The target here was a protein of the avidin/streptavidin family from the bacterium Fulvivirgaceae BMA12, possibly a single domain of it. Its relatives are best known for gripping biotin very tightly. The binder was a nanobody of 124 residues. Both chains are numbered sequentially from their first residue, so the nanobody numbers follow no antibody scheme.

Target sequence: MELIGTWFNNQGYTLFIESSDNHTISGDFRFDTEKGQRRIPIEGVIAPNGKHTFSLLFSIHWSQYIASVDGYTHFCIQLTHESKGIAFDAHWIRHPDRPERKRLKKGILHFSKFDFKELSLN

Starting nanobody: QVQLVESGGSLVQPGGSLRLSCAASGRTLSGFTVGWFRQAPGKEREFVAAIILALDLTNYADSAKGRFTLSRDNTKNTVYLQMNSLKPDDTAVYYCAAARRGRLLKSESDADYWGQGTQVTVSS

This is the structural model for those sequences.
């Protein structure tokens, strides 16, 4: 499975994955600004969750990087060992630092190996 | 093209509440960061709050924390700013702004689109 490398999202996010030993990953989550990309380091795990499937799990604690943004986002990516690794969905769940009886928020980001900006230009 | 139209600006008493709306047309807001700036007479436009819609990440200026809350209604392509515990210092024209591709929206230069503004006046 080739998770290592750069993954692009059509809403401007980038996920860079660099494998470490055993079942962990490191990398960064990136978003564009007028002044260039901002990069938030990530560390996560690769967890088998079936005979042919595994999960990639990592989290961001936003206030460590953007002081005015509260809470955590937890990402889960489920893949198969047989996947070509050209695209995946990252499911996320978000909660505040202090739970004030609010529902958890959830969503999905789609990532692919193709840069959507360069693809539309070519 | 995205057109942003603010509404909901009004005269309110100190301690009162008001909800501003920013309705978008032309494109859906799902891939945008949408936020609010305000400009008091004789002052520069300042950041109030923004939401990165794809991640539901909200970002508030210190003056807004604890009093203002962003929300959205995707079916109406609209973002709201709920303002509570209003003070005379909150008197300003409030502008909706949007940035493409989920870009952080913290300064005027981050915005790609602007609304015309809606007046909020807090006075006794």
């Amino acid at each position: 499975m080739e998770l290592i490398g750069t993954w692009f999202n059509n809403q401007g996010y980038t996920l860079f994955i660099e494998s470490s030993d055993n079942h962990t990953i490191s990398g960064d989550f990136r978003f564009d600004t007028e002044k260039g990309q901002r990069r938030i380091p990530i560390e996560g795990v690769i967890a088998p969750n079936g005979k042919h499937t595994f999960s990639l799990l990592f989290s961001i604690h936003w206030s460590q990087y953007i002081a005015s943004v509260d809470g955590y986002t937890h990402f889960c990516i489920q893949l198969t060992h047989e996947s070509k690794g050209i695209a995946f969905d990252a499911h996320w769940i978000r909660h505040p630092d202090r739970p004030e009886r609010k529902r958890l928020k959830k969503g999905i980001l789609h990532f692919s190996k193709f840069d959507f900006k360069e693809l539309s230009l070519n | 093209q995205v057109q942003l139209v603010e509404s909901g600006g009004s005269l309110v008493q100190p301690g009162g509440s008001l909800r501003l709306s920013c309705a978008a047309s032309g494109r859906t807001l799902s891939g945008f960061t949408v936020g609010w700036f305000r400009q008091a007479p004789g002052k520069e436009r300042e950041f109030v709050a923004a939401i990165i819609l794809a991640l539901d990440l909200t970002n508030y200026a210190d003056s807004a924390k604890g009093r203002f809350t962003l929300s959205r209604d995707n079916t109406k392509n609209t973002v709201y700013l709920q303002m509570n515990s209003l003070k005379p210092d909150d008197t300003a024209v409030y502008y909706c702004a949007a940035a493409r591709r989920g870009r952080l929206l913290k300064s005027e230069s981050d915005a790609d689109y602007w609304g015309q503004g809606t007046q909020v006046t807090v006075s006794s």

Structures and binding effects alike were computed, not measured; plausible as they may be, they remain predictions.

In the starting model, the nanobody leaned on the target with its second and third binding loops, CDR2 and CDR3. Leu55 in CDR2 had the broadest contact, set among the target's Tyr13, Phe29, Trp62, Phe75, Trp92 and Leu109. Beside it, Ala54 rested on Tyr13, Asp56 formed a salt bridge with Lys105, Leu57 lay against Trp62, Val69 and Arg94, and Asn59 sat over Ser68 and Val69. In CDR3, Arg101 lay on Gly12 and Lys117, Gly102 paired backbone to backbone with Gln11, Arg103 covered Asp32 and Thr33, and Leu104 met Phe31. This design served as the incumbent at the outset, and each candidate was compared with the incumbent of its moment.

The first candidate combined Leu53Phe in CDR2 with Arg101Lys in CDR3. Against the target, it was predicted to perform worse than the incumbent, which stayed in place. Leu53 had made no lasting contact with the target, whereas Arg101 had covered Gly12 and Lys117. The candidate's own pose was too uncertain to show new contacts. Lysine keeps arginine's positive charge, so charge alone was probably not enough at 101, though the phenylalanine may have contributed.

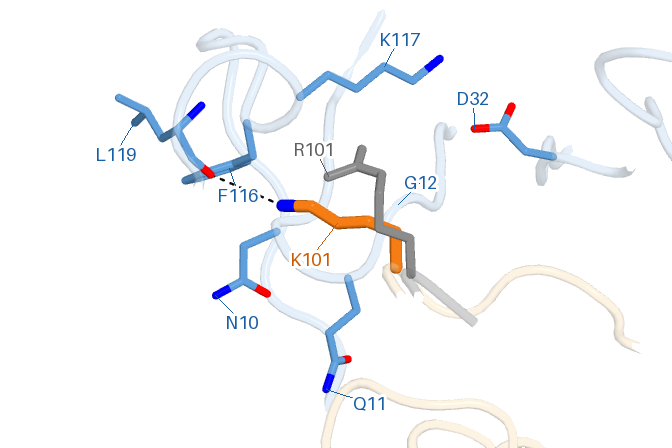
Arg101Lys in close-up, with the old side chain in gray, the new one in orange and target residues, including Gly12, Asp32 and Lys117, in blue. Here and below, any dashes link polar atoms that lie close in one sampled model; the text goes by what most predictions agree on, which may be fewer bonds.

Next came Ile52His in CDR2 with Leu104Ile in CDR3. From what the model said, the pair likely diminished binding, and by a large margin, so neither mutation was kept. Ile52 had only grazed the target's Tyr13, while Leu104 had sat against Phe31. No reliable pose emerged for the candidate. Histidine is more polar than isoleucine and may have suited this greasy neighborhood poorly, but the two changes cannot be separated.

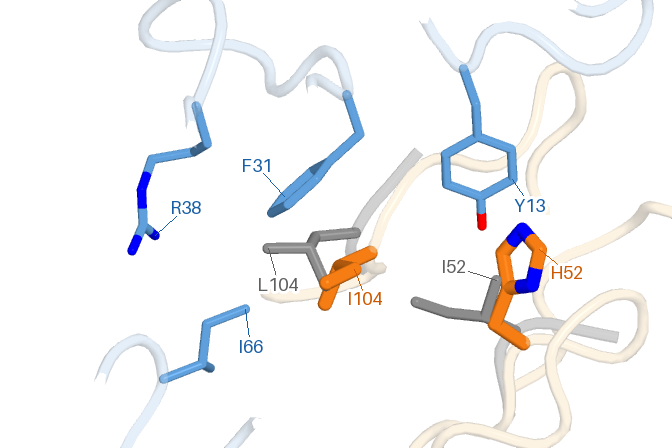
Ile52His and Leu104Ile, drawn with target residues Tyr13, Phe31, Arg38 and Ile66.

The third candidate carried Leu55His and Leu104Glu. In simulations of the complex, it was predicted to bind far less favorably than the incumbent, which was retained. Leu55 had filled the pocket formed by Tyr13, Phe29, Trp62, Phe75, Trp92 and Leu109, and Leu104 had touched Phe31. The model could not place the altered binder with confidence. Both mutations put polar or charged groups where a greasy side chain had met mostly aromatic residues, a likely reason for the drop, though not one that divides the blame.

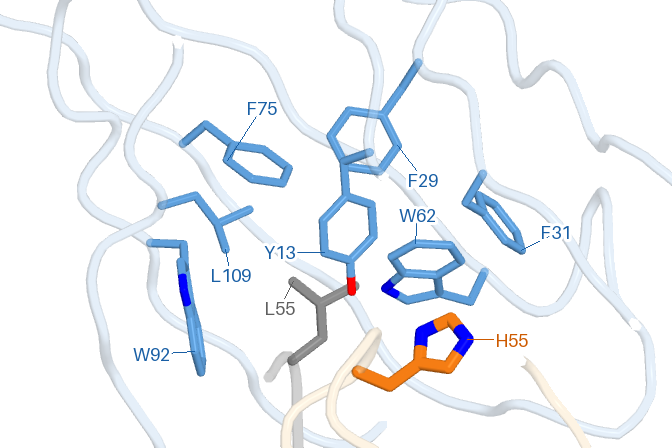
Leu55His, shown among the target's Tyr13, Phe29, Phe31, Trp62, Phe75, Trp92 and Leu109.

Leu57Pro and Asn59Ser, both in CDR2, were then tried together. With them in place, the binder was predicted to bind the target far less readily, and the incumbent stood. Leu57 had rested on Trp62, Val69 and Arg94, and Asn59 on Ser68 and Val69. Where the new residues would settle was unclear. Both replacements are smaller than the originals, so lost contact area is a reasonable inference.

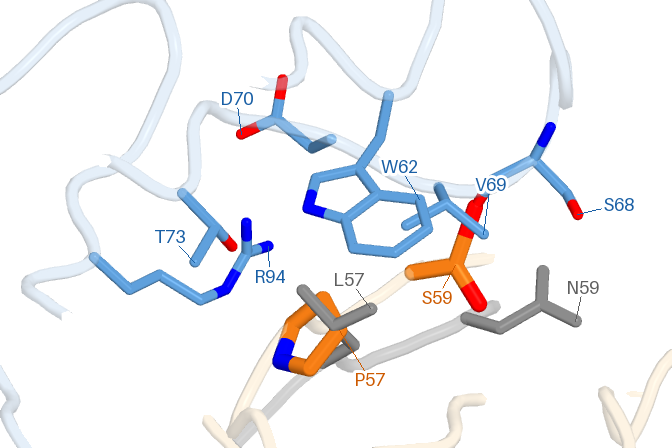
Leu57Pro and Asn59Ser, with nearby target residues including Trp62, Ser68, Val69 and Arg94.

Ile52Pro and Leu55Lys formed the next candidate. If the binder took on this pair, its engagement with the target would likely be badly impaired, so both were dropped. Ile52 had made only a glancing contact with Tyr13, but Leu55 had been the central greasy anchor. Once more the candidate had no dependable pose. Burying lysine's charge among aromatic rings is usually costly, which may explain much of the loss, although the proline could have added to it.

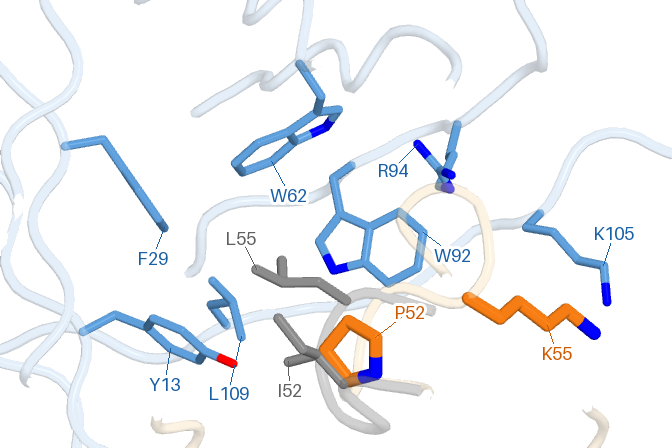
Ile52Pro and Leu55Lys, laid onto the earlier design's pose, near target residues including Tyr13, Trp62, Trp92 and Leu109.

The following candidate paired Asn59Asp in CDR2 with Arg103Thr in CDR3. As far as binding the target went, the pair was predicted to be beneficial, and both mutations were carried forward in a new incumbent. Asp59 kept its contact with Val69 and gained a hydrogen bond to Ser68. Thr103 gave up Arg103's contact with Thr33 but stayed against Asp32 and hydrogen-bonded to that residue's backbone. Asp32 is acidic, yet the smaller, uncharged threonine was evidently tolerated there. Which mutation helped more is unknown.

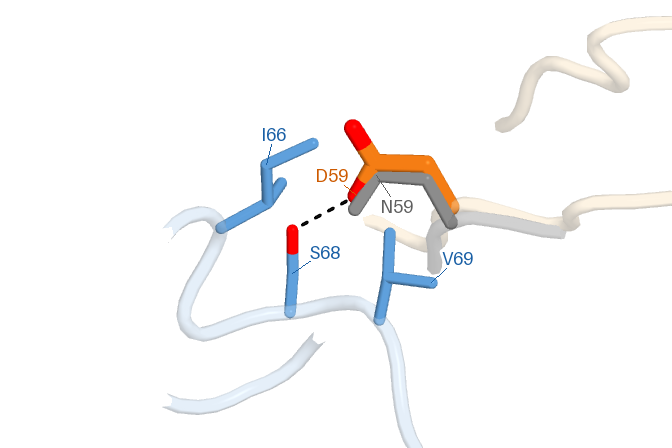
Asn59Asp, with the target's Ile66, Ser68 and Val69.

Ser30Gly in CDR1 and Ser107Gly in CDR3 came next. Against the target, this candidate was predicted to perform about on par with the incumbent, which was kept. Ser30 had just brushed Gln11, and Ser107 had hydrogen-bonded to Glu34; neither glycine held a steady contact. The hydrogen bond to Glu34 was therefore probably worth little, unless another effect of the pair masked its loss.

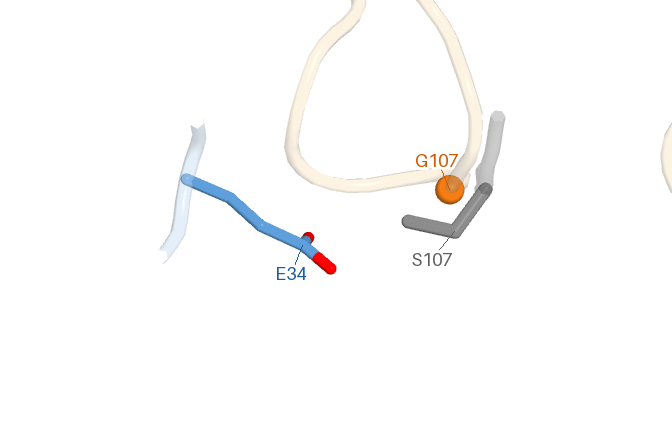
Ser107Gly beside the target's Glu34.

Phe32Arg in CDR1 was then combined with Leu104Pro in CDR3. From what the model said, the pair likely enhanced binding greatly, and both mutations entered the new incumbent. Phe32 had made no steady contact; Arg32 now skimmed Leu121 and Asn122. In the incumbent's model Leu104 had lain on Thr33 and Ile66, whereas Pro104 sat against Phe31. Nearby, Arg101 gained a hydrogen bond to the backbone of Asp32 and Thr103 reached Gly12 and Phe31, while Leu55 lost its contact with Trp92. Proline's stiffness may have helped hold CDR3 in shape, but the share due to Arg32 was not isolated.

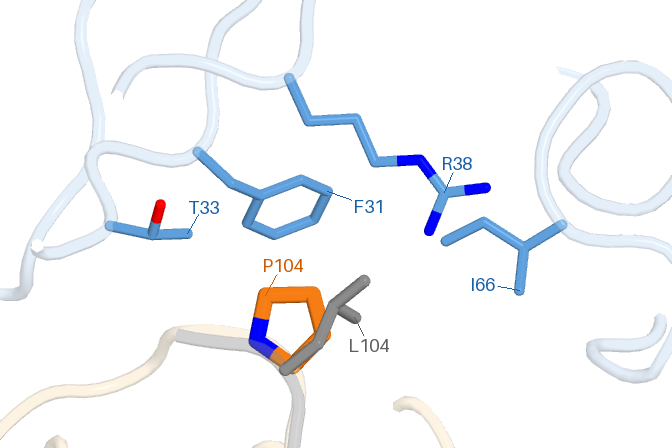
Leu104Pro, shown with target residues Phe31, Thr33, Arg38 and Ile66.

A candidate with Arg32Tyr and Arg100Tyr followed. In simulations of the complex, it was predicted to bind far less favorably than the incumbent, so both arginines stayed. Arg32 had skimmed Leu121 and Asn122, and Arg100 had skimmed Ser120 and Asn122. Tyr32 found no steady partner, and Tyr100 only grazed Asn10. Leu55 regained Trp62 and Trp92, but Arg101 lost its hydrogen bond to the Asp32 backbone and Gly102 its backbone hydrogen bond to Tyr13. Those CDR3 losses fit the result, though these contacts alone do not account for its size.

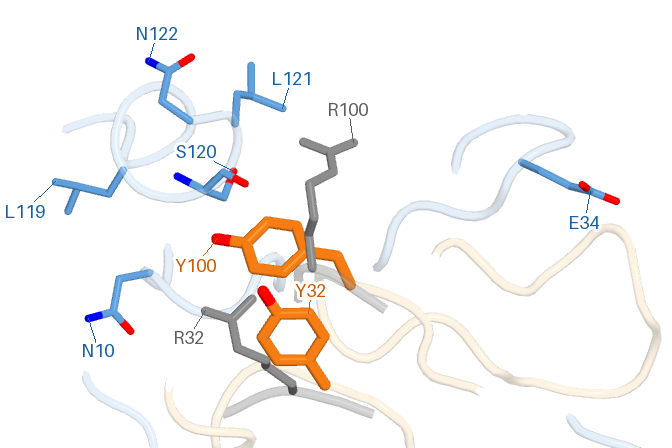
Arg32Tyr and Arg100Tyr, near target residues including Asn10, Glu34, Ser120, Leu121 and Asn122.

Ala54Pro in CDR2 and Gly102Ala in CDR3 were tested next. Carrying them, the binder was predicted to bind the target far less readily, and neither was adopted. Ala54 had touched Tyr13 while its backbone hydrogen-bonded to Trp92; Gly102 had used its backbone to bond with both Gln11 and Tyr13. No trustworthy pose was found for the candidate. Proline lacks the backbone hydrogen that most residues can donate, and alanine adds bulk to glycine, so either change might have disturbed these close backbone contacts.

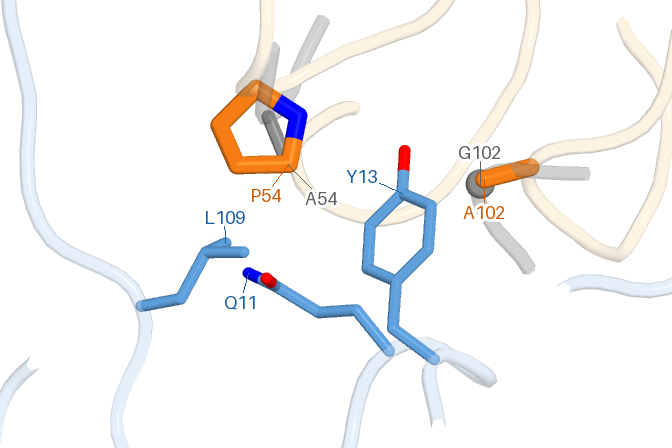
Ala54Pro and Gly102Ala, with the target's Gln11, Tyr13 and Leu109.

The next candidate changed Thr58 to serine in CDR2 and Gly102 to asparagine in CDR3. If the binder took on Thr58Ser and Gly102Asn, its engagement with the target would likely be severely impaired; the incumbent remained. Thr58 had only lightly met Ser68, Val69 and Arg94, whereas Gly102 had held its backbone bonds to Gln11 and Tyr13. The new contacts could not be modelled reliably. Thr58Ser is a mild change, so the added side chain at 102 is the likelier culprit, though this remains an inference.

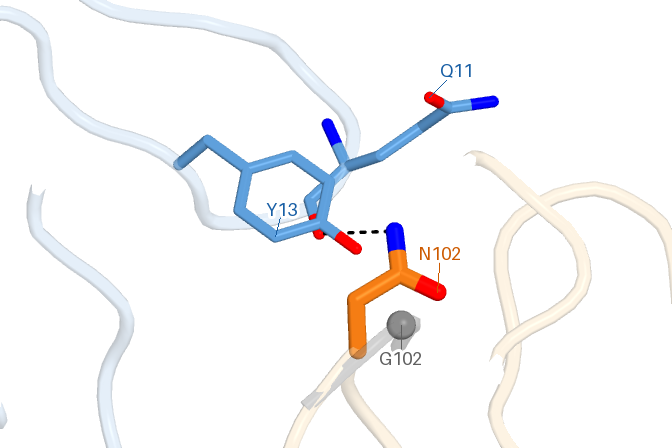
Gly102Asn, drawn with the target's Gln11 and Tyr13.

Arg101Gly and Pro104Thr, both in CDR3, came after that. As far as binding the target went, the pair was predicted to be strongly detrimental and was not kept. Arg101 had covered Gln11 and Gly12 and hydrogen-bonded to the Asp32 backbone; Gly101 kept only backbone hydrogen bonds, to Gln11 and Tyr13. Thr104 actually touched more than Pro104 had, meeting Phe31, Thr33 and Ile66 and pairing backbone to backbone with Asp32. Extra contacts at 104 thus did not rescue the candidate, and losing the long arginine side chain probably hurt.

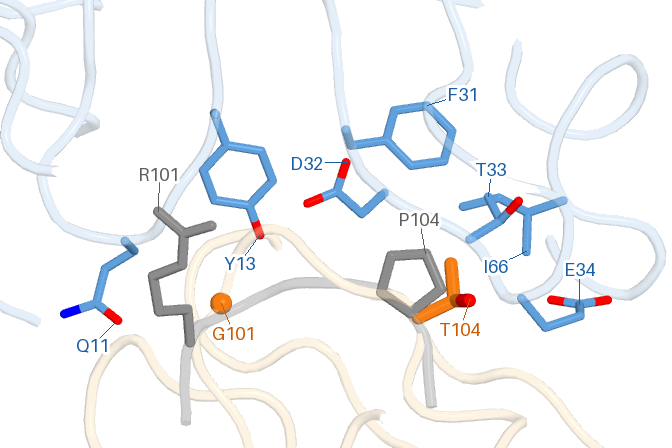
Arg101Gly and Pro104Thr, among target residues including Gln11, Tyr13, Phe31, Asp32 and Ile66.

Thr58Ile was then joined to Asp59Asn, which restored the starting residue at 59. Against the target, this candidate was predicted to perform far worse than the incumbent, so Thr58 and Asp59 stayed. Ile58 still grazed Ser68 and Val69 but no longer Arg94. Asn59 kept the hydrogen bond to Ser68 and lost the contact with Val69. Farther off, Arg101 let go of Gly12 and the Asp32 backbone, and Thr103 left Phe31. The local changes look too small to explain so large a drop.

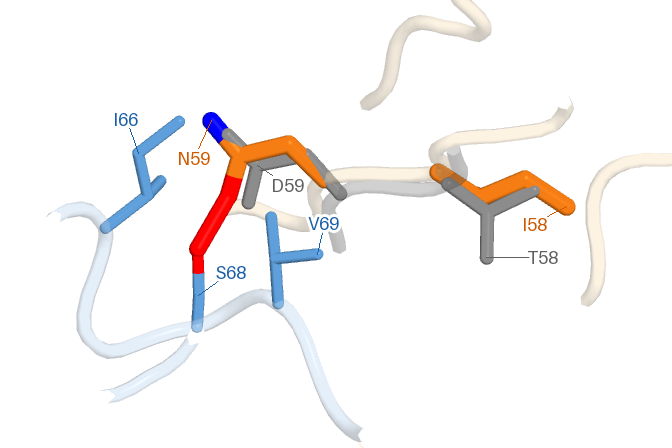
Thr58Ile and Asp59Asn, beside the target's Ile66, Ser68 and Val69.

Gly31Tyr in CDR1 and Arg100Lys in CDR3 made up the next candidate. From what the model said, the pair likely diminished binding by a wide margin, and the incumbent held. Gly31 had brushed Gln11 and Arg100 had brushed Ser120 and Asn122; neither replacement made a steady contact. Arg32 gained a hydrogen bond to the backbone of Asn10, but Arg101 lost Gln11, and both Ile52 and Leu55 lost Phe31. Lysine retained the positive charge at 100, so charge by itself evidently did not secure binding.

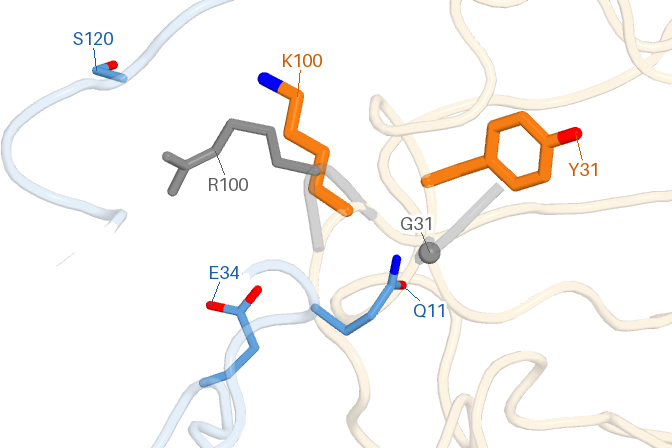
Gly31Tyr and Arg100Lys, with the target's Gln11, Glu34 and Ser120.

Arg27Asn, at the edge of CDR1, was paired with Thr58Pro in CDR2. In simulations of the complex, this candidate was predicted to bind more favorably than the incumbent, and both mutations were carried forward. Arg27 had lain on Asn122, a contact Asn27 did not replace. Pro58 still skimmed Val69 and Arg94. The gains appeared next door: Leu55 reached Trp62, while Asp56 met Trp92 and formed a salt bridge with Arg94. Proline may have steadied CDR2 in a favorable shape, but no candidate tested it alone.

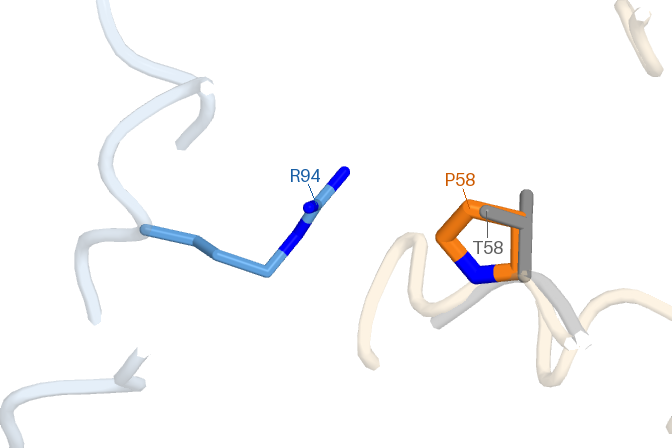
Thr58Pro, near the target's Arg94.

Leu29Trp in CDR1 and Leu105Phe in CDR3 were then introduced together. With both in place, the binder was predicted to bind the target far less readily, and neither was kept. None of the four side chains, old or new, touched the target steadily. Elsewhere, Lys65 lost its hydrogen bond to the Ser68 backbone, Gly102 its backbone bond to Tyr13, and Thr103 its contact with Gly12. The larger aromatic groups may have disturbed the nanobody's own packing, an effect the contacts can only hint at.

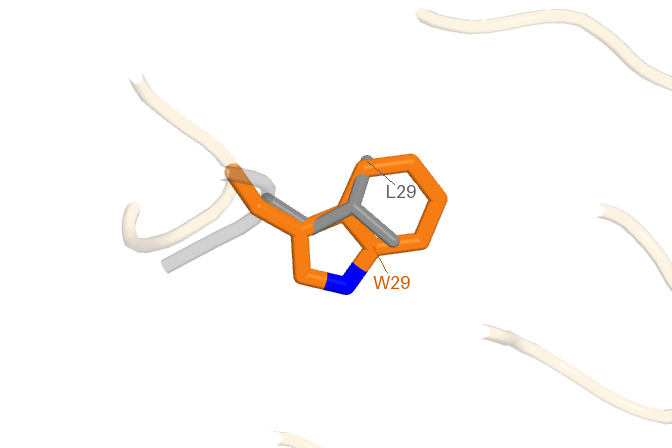
Leu29Trp, with no target residue close enough to be drawn.

The best design overall was therefore the incumbent carrying Arg27Asn, Phe32Arg, Thr58Pro, Asn59Asp, Arg103Thr and Leu104Pro. It was predicted to bind far better than the starting nanobody, with a confidently modelled interface.

Final nanobody: QVQLVESGGSLVQPGGSLRLSCAASGNTLSGRTVGWFRQAPGKEREFVAAIILALDLPDYADSAKGRFTLSRDNTKNTVYLQMNSLKPDDTAVYYCAAARRGTPLKSESDADYWGQGTQVTVSS

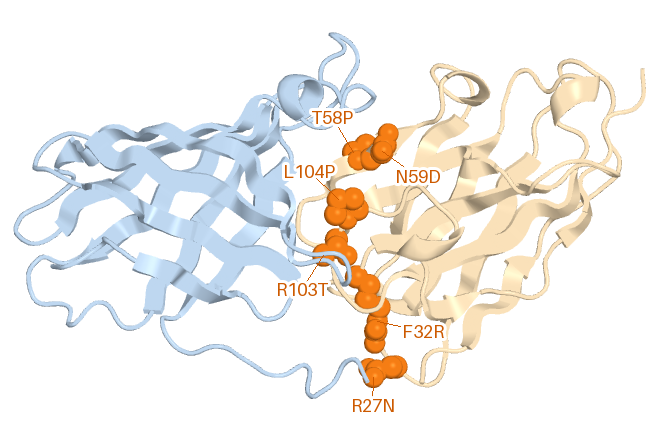
The whole final complex, with the target in pale blue, the binder in pale orange and the side chains that differ from the start as orange spheres.

Taken together, the predictions favor a greasy CDR2 anchor on this target. Leucine at 55 suits the pocket around Tyr13, Trp62, Phe75, Trp92 and Leu109; candidates with histidine or lysine there fell sharply, though always alongside another mutation. Leu57 extends that surface over Trp62 and Val69. An acidic residue at 56 can pair with Arg94, and aspartate at 59 can bond to Ser68 while touching Val69. Proline at 58 appeared only in a favorable pair, whereas serine and isoleucine appeared in poor ones.

In CDR3, the predictions favor keeping arginine at 101 and glycine at 102, whose backbone meets Gln11 and Tyr13. A small threonine at 103 and proline at 104 fit the strip around Phe31 and Asp32, while isoleucine, glutamate and threonine at 104 all came in losing pairs. Arginine at 32 and 100 also seems worth retaining; in the final model, Arg100 formed a salt bridge with Glu34.

What to avoid, on this evidence, is polar or charged replacement of Leu55, side chains added at 102, and bulky aromatics at 29 and 105, even though those two lie away from the target. Asp112 also sits near the like-charged Glu34, a possible weak spot that no candidate tested. Because every candidate changed two positions at once, these lessons are best read as leanings, not as proven effects of single residues.